# Minibinder design against a Knr4/Smi1-like protein from Deinococcus ruber

Target, a Knr4/Smi1-like domain-containing protein: MALGSPLLGLEVYNMTILDSLHHKMKILPVDTYDPSATMQPPAKPEQIEKPLEHFPNVPRDYLELIRLHNGMTFMYNIPGSILFIMRILSVEDAIDMMLDWHPYLIENMPNTFFFGQDGDEVYLYGTNNGKYGVYRVGIADGEWDGAEYIGKSLASILVEGEGWASY

Starting binder, 74 residues: MELSEEEREQIRKIYNINAIKFIKAYVKAQIRRAEKMGKEEALKKIREKAMKYIRRNGLDPNLYDKLKKEVRSS

In the starting model, the binder's first helix lay across the target. Its early turns met target Leu28, Met75 and Ile82, its middle passed Gly119 and Asp120, and its far end reached Trp101, His102 and Tyr104. The second helix also touched target Asp100 and Trp101.

All structures and binding outcomes here were computed, and none was measured. Each candidate was made by editing the running best and was compared with it.

## The first helix and the N-terminal loop

Candidate 1 changed Tyr15 to Trp and Tyr26 to Gln, both in the first helix. Tyr15 had rested on target Leu28, Asp31, Asp34 and Ala37, and Tyr26 on target Trp101 and His102. The pair was predicted to be deleterious, and no reliable binding pose emerged. Losing the ring beside Trp101 was one plausible cause, and the added bulk at position 15 another.

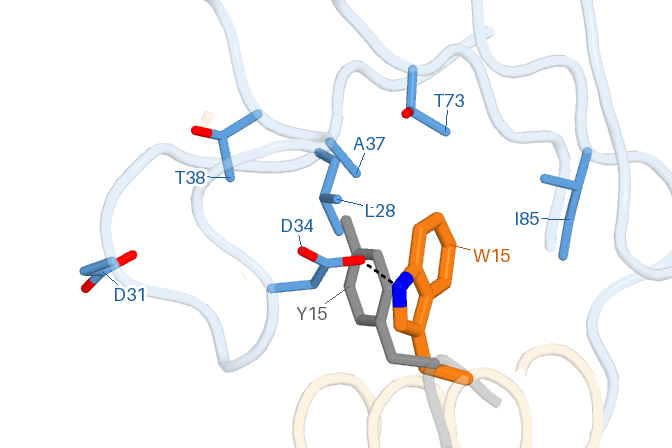
Tyr15 to Trp near target Leu28, Asp31, Asp34 and Ala37, with the old side chain in gray, the new one in orange and target residues in blue. Dashes in these pictures mark polar contacts in a single prediction; some don't hold up in repeat predictions, and the text doesn't count them.

In candidate 2, the edits were Leu3 to Ile, Ile14 to Glu and Tyr15 to Lys. Leu3, in the N-terminal loop, had touched target Pro29, Ile14 had met target Ile82, and Tyr15 had covered the Leu28 patch. These edits were predicted to be harmful, leaving the binder's placement uncertain. Two new charges facing partly hydrophobic surface may have been costly.

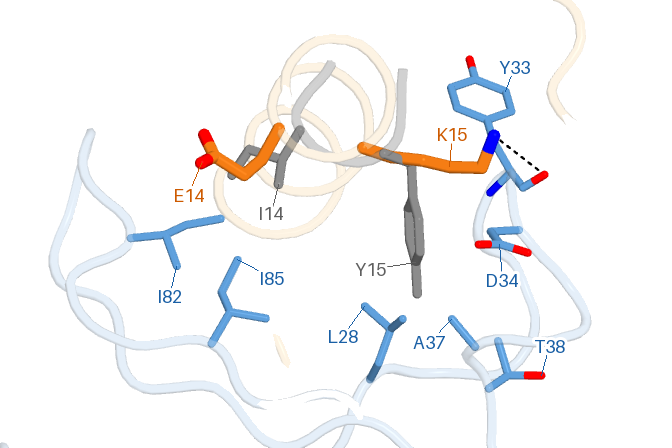
Tyr15 to Lys and Ile14 to Glu, with target Leu28, Tyr33, Asp34 and Ile82.

Candidate 3 combined Met1 to Gln, Gln10 to Val and Ile23 to Thr. Met1 had grazed target Ile27, Gln10 had lain against target Ser81 and Ile82, and Ile23 had no steady target contact. The combination was predicted to be deleterious and gave no dependable pose. Val and Thr both favor helices less than the residues they replaced, which may have contributed.

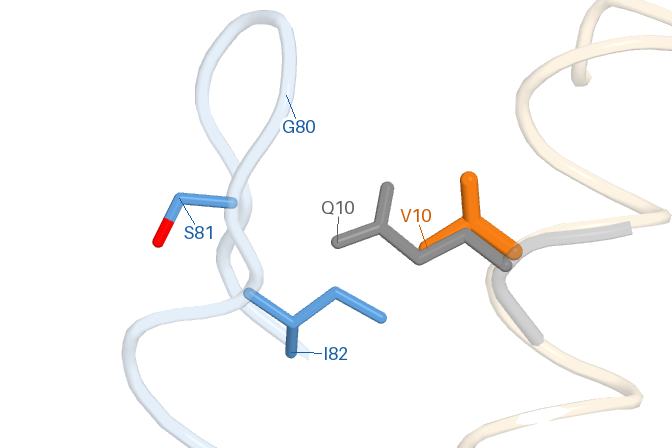
Gln10 to Val beside target Gly80, Ser81 and Ile82.

Candidate 4 changed Met1 to Val and Gln10 to Tyr at those same contacts, along with Ala25 to His, where the alanine had touched target Ile139. The set was predicted to be harmful, and the complex could not be modelled with confidence. With Met1 and Gln10 replaced together both times, neither could be singled out.

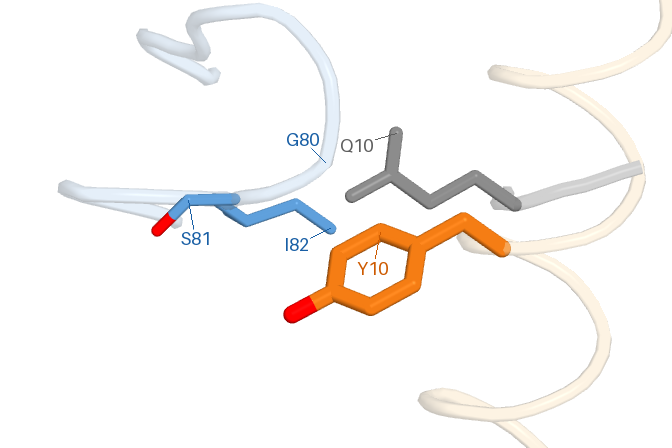
Gln10 to Tyr beside target Gly80, Ser81 and Ile82.

## The surface from Gly119 to Tyr104

Candidate 5 made two first-helix edits, Asn18 to Thr and Ala29 to Leu. Asn18 had sat against target Gly119, and Ala29 against target Tyr104 and Ala140. This pair was predicted to be deleterious, with no trustworthy pose. Leucine may have overfilled the space by Tyr104, or threonine may have fitted poorly against the glycine loop.

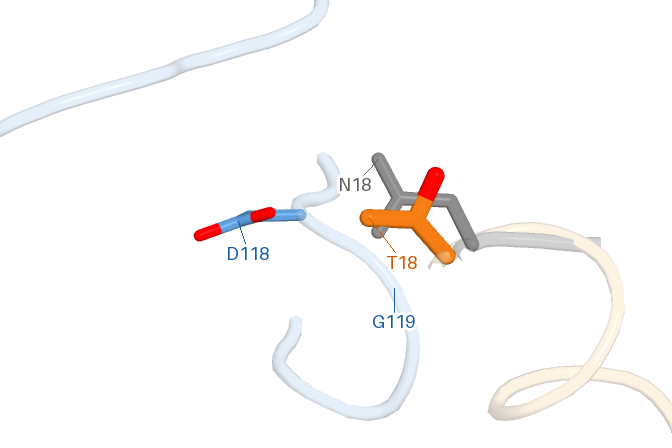
Asn18 to Thr near target Asp118 and Gly119.

Candidate 6 carried Phe22 to Thr, Tyr26 to Ala and Ala29 to Glu. Phe22 had contacted target Trp101, His102, Gln117 and Ile139, while Tyr26 shared the first two and Ala29 faced Tyr104 and Ala140. The prediction was strongly deleterious, and no convincing complex formed. Removing two central rings and adding a charge at a nonpolar contact probably dismantled the core of the interface.

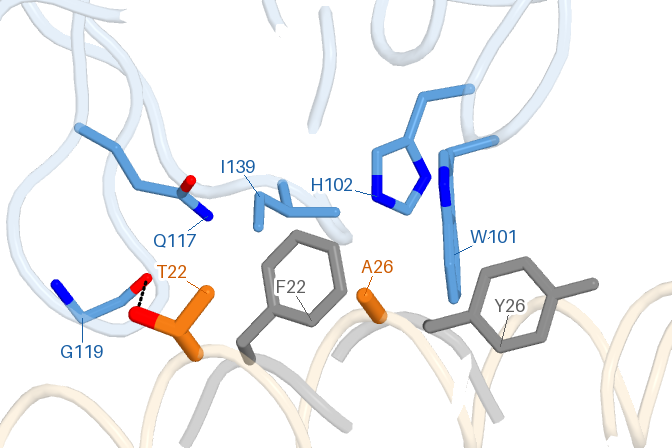
Phe22 to Thr and Tyr26 to Ala, with target Trp101, His102, Gln117 and Ile139.

For candidate 7, the edits were Leu3 to Tyr, Ala25 to Val and Arg33 to Glu. Leu3 had touched target Pro29 and Ala25 target Ile139, while Arg33 had lain on target Tyr104 and formed a salt bridge with Glu107. Together they were predicted to be harmful, and the pose became unreliable. The charge reversal was a natural suspect, since it would set one acid against another.

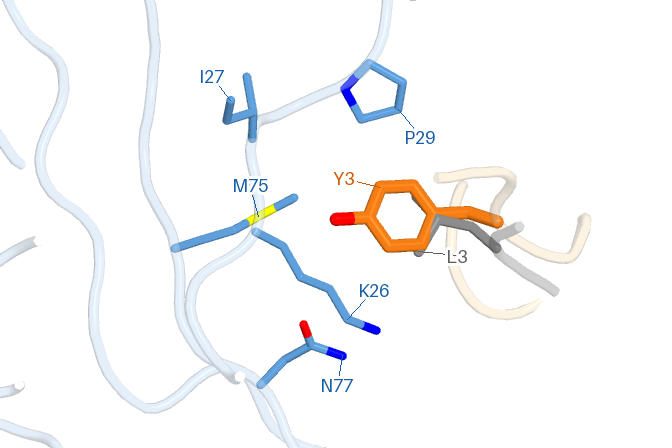
Leu3 to Tyr near target Lys26, Ile27 and Pro29.

Candidate 8 introduced Leu3 to Val, Phe22 to Tyr and, in the second helix, Tyr53 to Phe. The old residues had touched target Pro29, the pocket around His102, and Trp101, respectively. These edits were predicted to be beneficial, and all three entered the running best. Val3 kept Pro29, while Phe53 only brushed Trp101. Tyr22 stayed against His102 and Ile139 and added a hydrogen bond to His102, although it no longer packed on Trp101 or Gln117. Elsewhere, binder Tyr15 gained target Tyr33 and Ala25 loosened from Ile139. The new hydrogen bond was a plausible source of the gain, but no candidate isolated it.

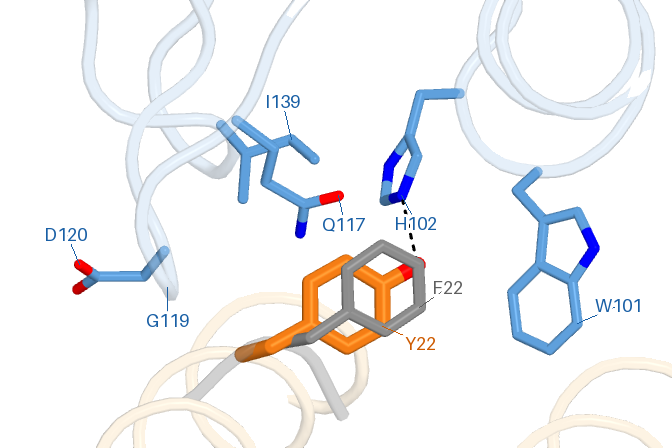
Phe22 to Tyr among target Trp101, His102, Gln117 and Ile139.

## The Tyr33 loop and the aspartates

Candidate 9 changed Tyr15 to Phe, Ala25 to Arg and Arg56 to Lys. Tyr15 had contacted target Leu28, Tyr33, Asp34 and Ala37 and hydrogen-bonded to Thr73. Ala25 had skimmed target Asp120, Ile139 and Ala140, and Arg56 had skimmed Trp101. The result was predicted to be neutral, so the running best stood. Phe15 lay on Leu28 and Thr73 without the hydrogen bond, Arg25 formed a salt bridge with Asp120, and Lys56 grazed target Ser36. Binder Ala29 lost Ala140, and Gln30 lost its hydrogen bond to the Trp101 backbone. Gains and losses may have cancelled.

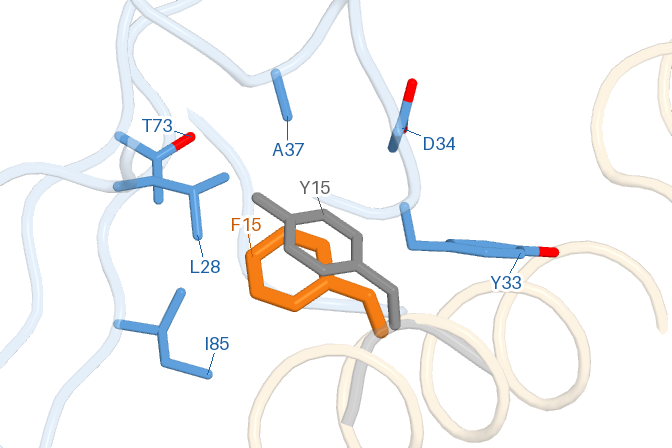
Tyr15 to Phe, with target Leu28, Tyr33, Asp34 and Thr73.

Candidate 10 paired Asn18 to Lys with Lys49 to Asn. Asn18 had touched target Gly119 and hydrogen-bonded to Asp118. Lys49, in the second helix, had rested on target Trp101 and held Asp100 through a salt bridge and a backbone hydrogen bond. The pair was predicted to be helpful and was carried forward. Lys18 formed a salt bridge with Asp118 and packed against Ile85 and Gly119. Asn49 kept only Trp101, but binder Lys45 took over the bridge to Asp100. The gain may have come from having a lysine on each of the two aspartates.

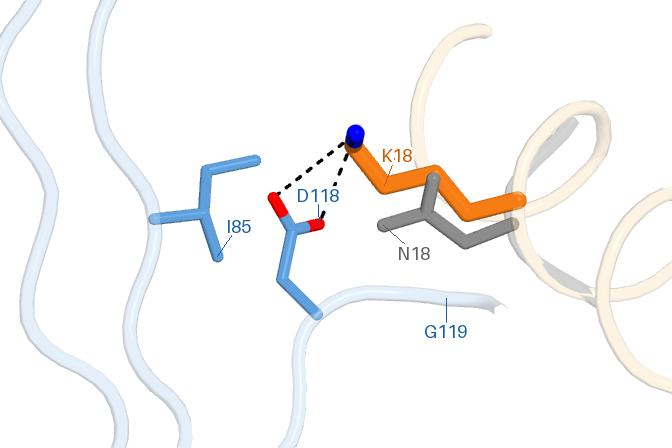
Asn18 to Lys beside target Ile85, Asp118 and Gly119.

Candidate 11 made the edits Asn16 to Leu, Ala19 to Phe and Ala25 to Gln. Asn16 and Ala19 had lightly touched target Tyr33, and Ala25 had been at the edge of target Asp120, Ile139 and Ala140. This set was predicted to be strongly harmful, with no credible pose. Since position 25 had already accommodated arginine, crowding near Tyr33 seemed a likelier cause than the size of glutamine.

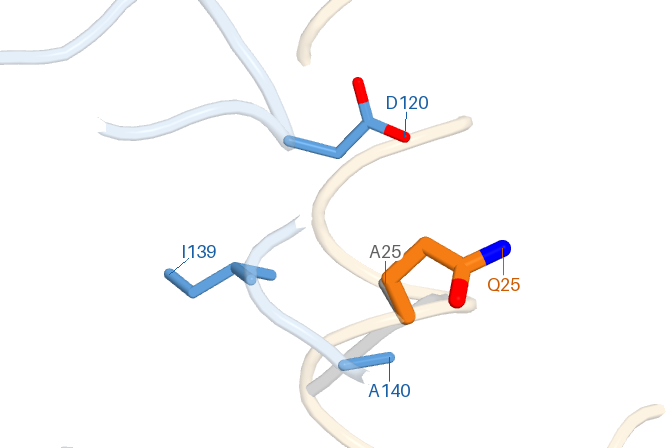
Ala25 to Gln near target Asp120, Ile139 and Ala140.

In candidate 12, the edits were Tyr15 to Gly, Gln30 to Met and Ile46 to Val. By then Tyr15 packed only on target Tyr33, Gln30 hydrogen-bonded to the target Trp101 backbone, and Ile46 had no stable target contact. The trio was predicted to be beneficial and became the running best. Gly15 scarcely reached Tyr33, Val46 stayed off the target, and Lys18 lost Ile85, while Met30 settled against target Tyr104. Methionine's flexible, nonpolar chain suits an aromatic face, which may have outweighed the lost contacts. The ring at position 15 appeared dispensable in this setting.

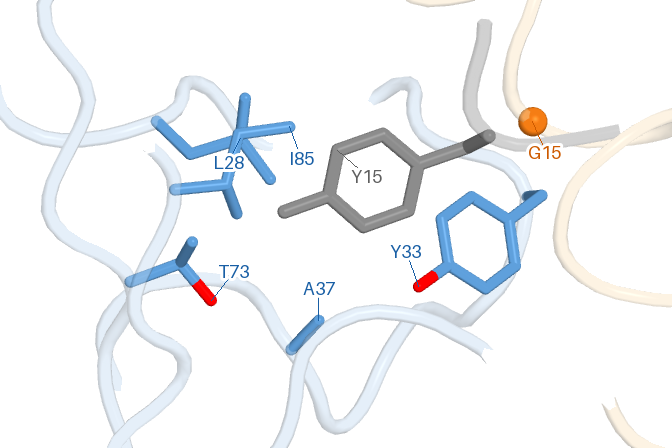
Tyr15 to Gly, with target Leu28, Tyr33 and Thr73.

## Around Trp101, His102 and Tyr104

Candidate 13 combined Arg8 to Ile, Ala29 to Pro and Asn49 to Lys. Arg8 had made no lasting target contact, Ala29 had packed on target Tyr104 and Ala140, and Asn49 on target Trp101. The edits were predicted to be highly deleterious. Ile8 grazed target Pro29 and Val30, and Lys49 regained its salt bridge with Asp100. However, the new proline lost steady contact with the target, and binder Arg33 came off Tyr104. Proline lacks the backbone hydrogen that a helix needs, so it probably distorted this end of the first helix.

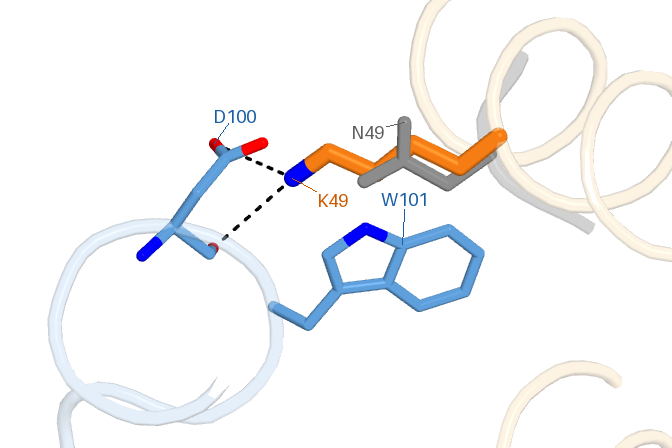
Asn49 to Lys beside target Asp100 and Trp101.

Candidate 14 changed Lys21 to Arg, Tyr22 to Phe and Ala25 to Phe. Lys21 had lain on target Asp120, Tyr22 had hydrogen-bonded to His102 while touching Gly119 and Ile139, and Ala25 had sat just within reach of Asp120, Ile139 and Ala140. A strongly harmful effect was predicted, and the binder could not be placed reliably. Phe22 had been compatible with the starting pose, so the lost hydroxyl was probably not the whole explanation. A rigid ring at position 25 may also have crowded the site.

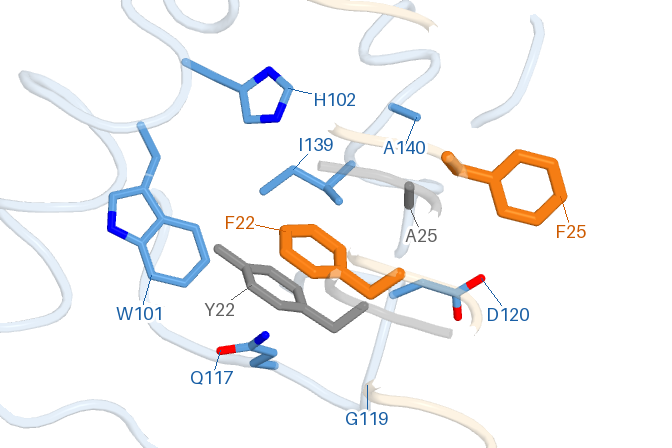
Tyr22 to Phe and Ala25 to Phe, with target His102, Asp120, Ile139 and Ala140.

Candidate 15 restored two starting residues through Gly15 to Tyr and Asn49 to Lys. Gly15 had been in faint contact with target Tyr33, and Asn49 had rested on Trp101. The reversions were predicted to be neutral and were not kept. Tyr15 met target Leu28, and Lys49 recovered both bonds to Asp100, while Lys45 lost its own bridge. The two lysines thus seemed to be alternative partners for one aspartate. The result also pointed away from Lys49 as the cause of the drop in candidate 13.

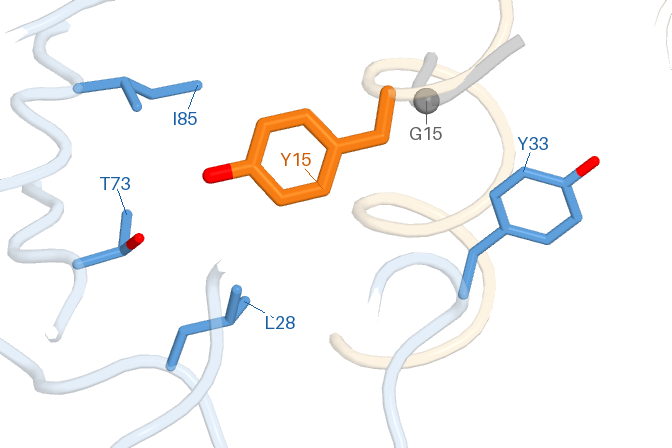
Gly15 to Tyr near target Leu28, Tyr33 and Thr73.

Candidate 16 joined Lys18 to Arg with Tyr22 to Ser. Lys18 had bridged to target Asp118 and touched Gly119, and Tyr22 had spanned His102, Gly119 and Ile139. The pair was predicted to be severely deleterious and yielded no dependable pose. Arginine preserved the charge, whereas serine could match neither the surface nor the reach of tyrosine. As in candidate 6, losing the ring at position 22 was a likely cause.

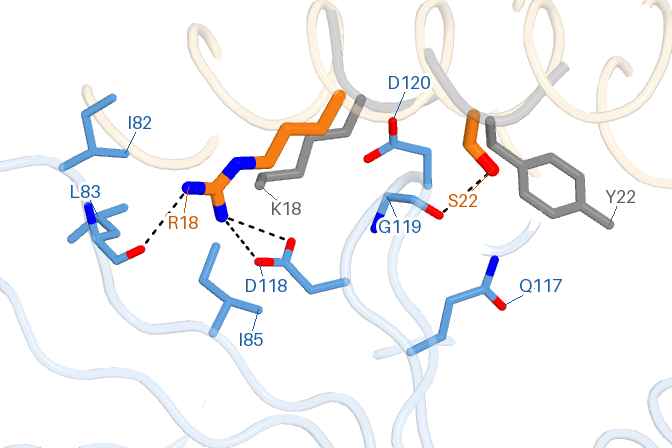
Tyr22 to Ser and Lys18 to Arg, with target Gln117, Asp118, Gly119 and Asp120.

Candidate 17 made the edits Arg8 to Ala and Ala29 to Val. Arg8 had no consistent target partner, and Ala29 had sat against target Tyr104 and Ala140. Both together were predicted to be helpful, and they were kept. Ala8 packed on target Pro35, and Val29 retained both of its contacts. Binder Ile11, Tyr22 and Ala25 gained target Tyr33, Asp120 and Ile139, respectively. These scattered gains suggested a more closely seated helix, though neither edit could be credited alone.

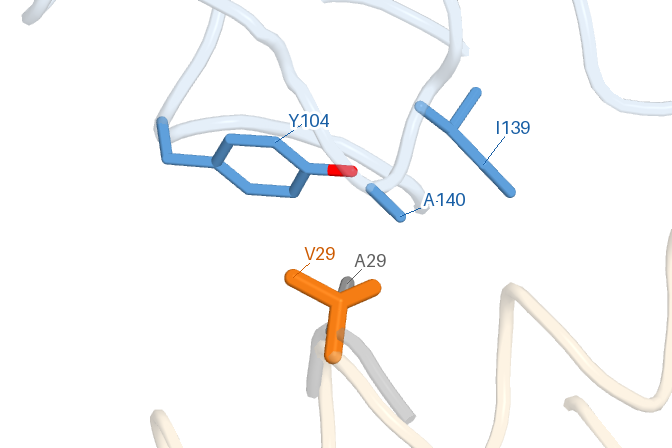
Ala29 to Val among target Tyr104, Ile139 and Ala140.

## What the predictions favor at this site

Candidate 17 was the best design overall. It carried the edits of candidates 8, 10, 12 and 17, had a confidently modelled interface, and was predicted to be a large improvement on the start.

Final binder: MEVSEEEAEQIRKIGNIKAIKYIKAYVKVMIRRAEKMGKEEALKKVRENAMKFIRRNGLDPNLYDKLKKEVRSS

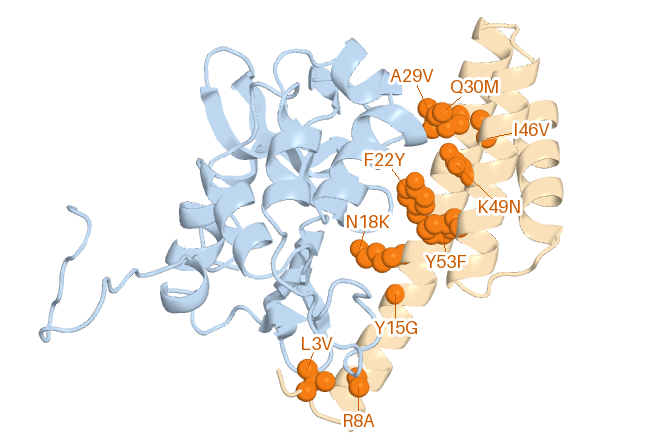
The final complex, with the target in pale blue, the binder in pale orange and side chains that differ from the start as orange spheres.

The predictions favored an intact first helix with aromatic residues at binder positions 22 and 26. Tyr22 offered both packing and a hydrogen bond to target His102, and Tyr26 lay on Trp101 and His102. Around target Tyr104, they favored a compact nonpolar residue at 29, such as Val, with Met at 30. At the other end, Ile11 and Ile14 covered target Leu28, Tyr33, Met75 and Ile82, while Val3 and Ala8 met Pro35.

Positive side chains matched the target's acids in the favored models: Lys18 at Asp118, Arg33 at Glu107, and either Lys45 or Lys49 at Asp100. Position 15 needed no large side chain, and Ala sufficed at 25.

The predictions argued most strongly against small polar residues at 22 and proline at 29. Removing the ring at 26, placing acids at 14, 29 or 33, and adding bulk at 16 and 19 also appeared only in candidates with poorer predicted binding. Every candidate carried several edits, so each of these preferences remained an inference.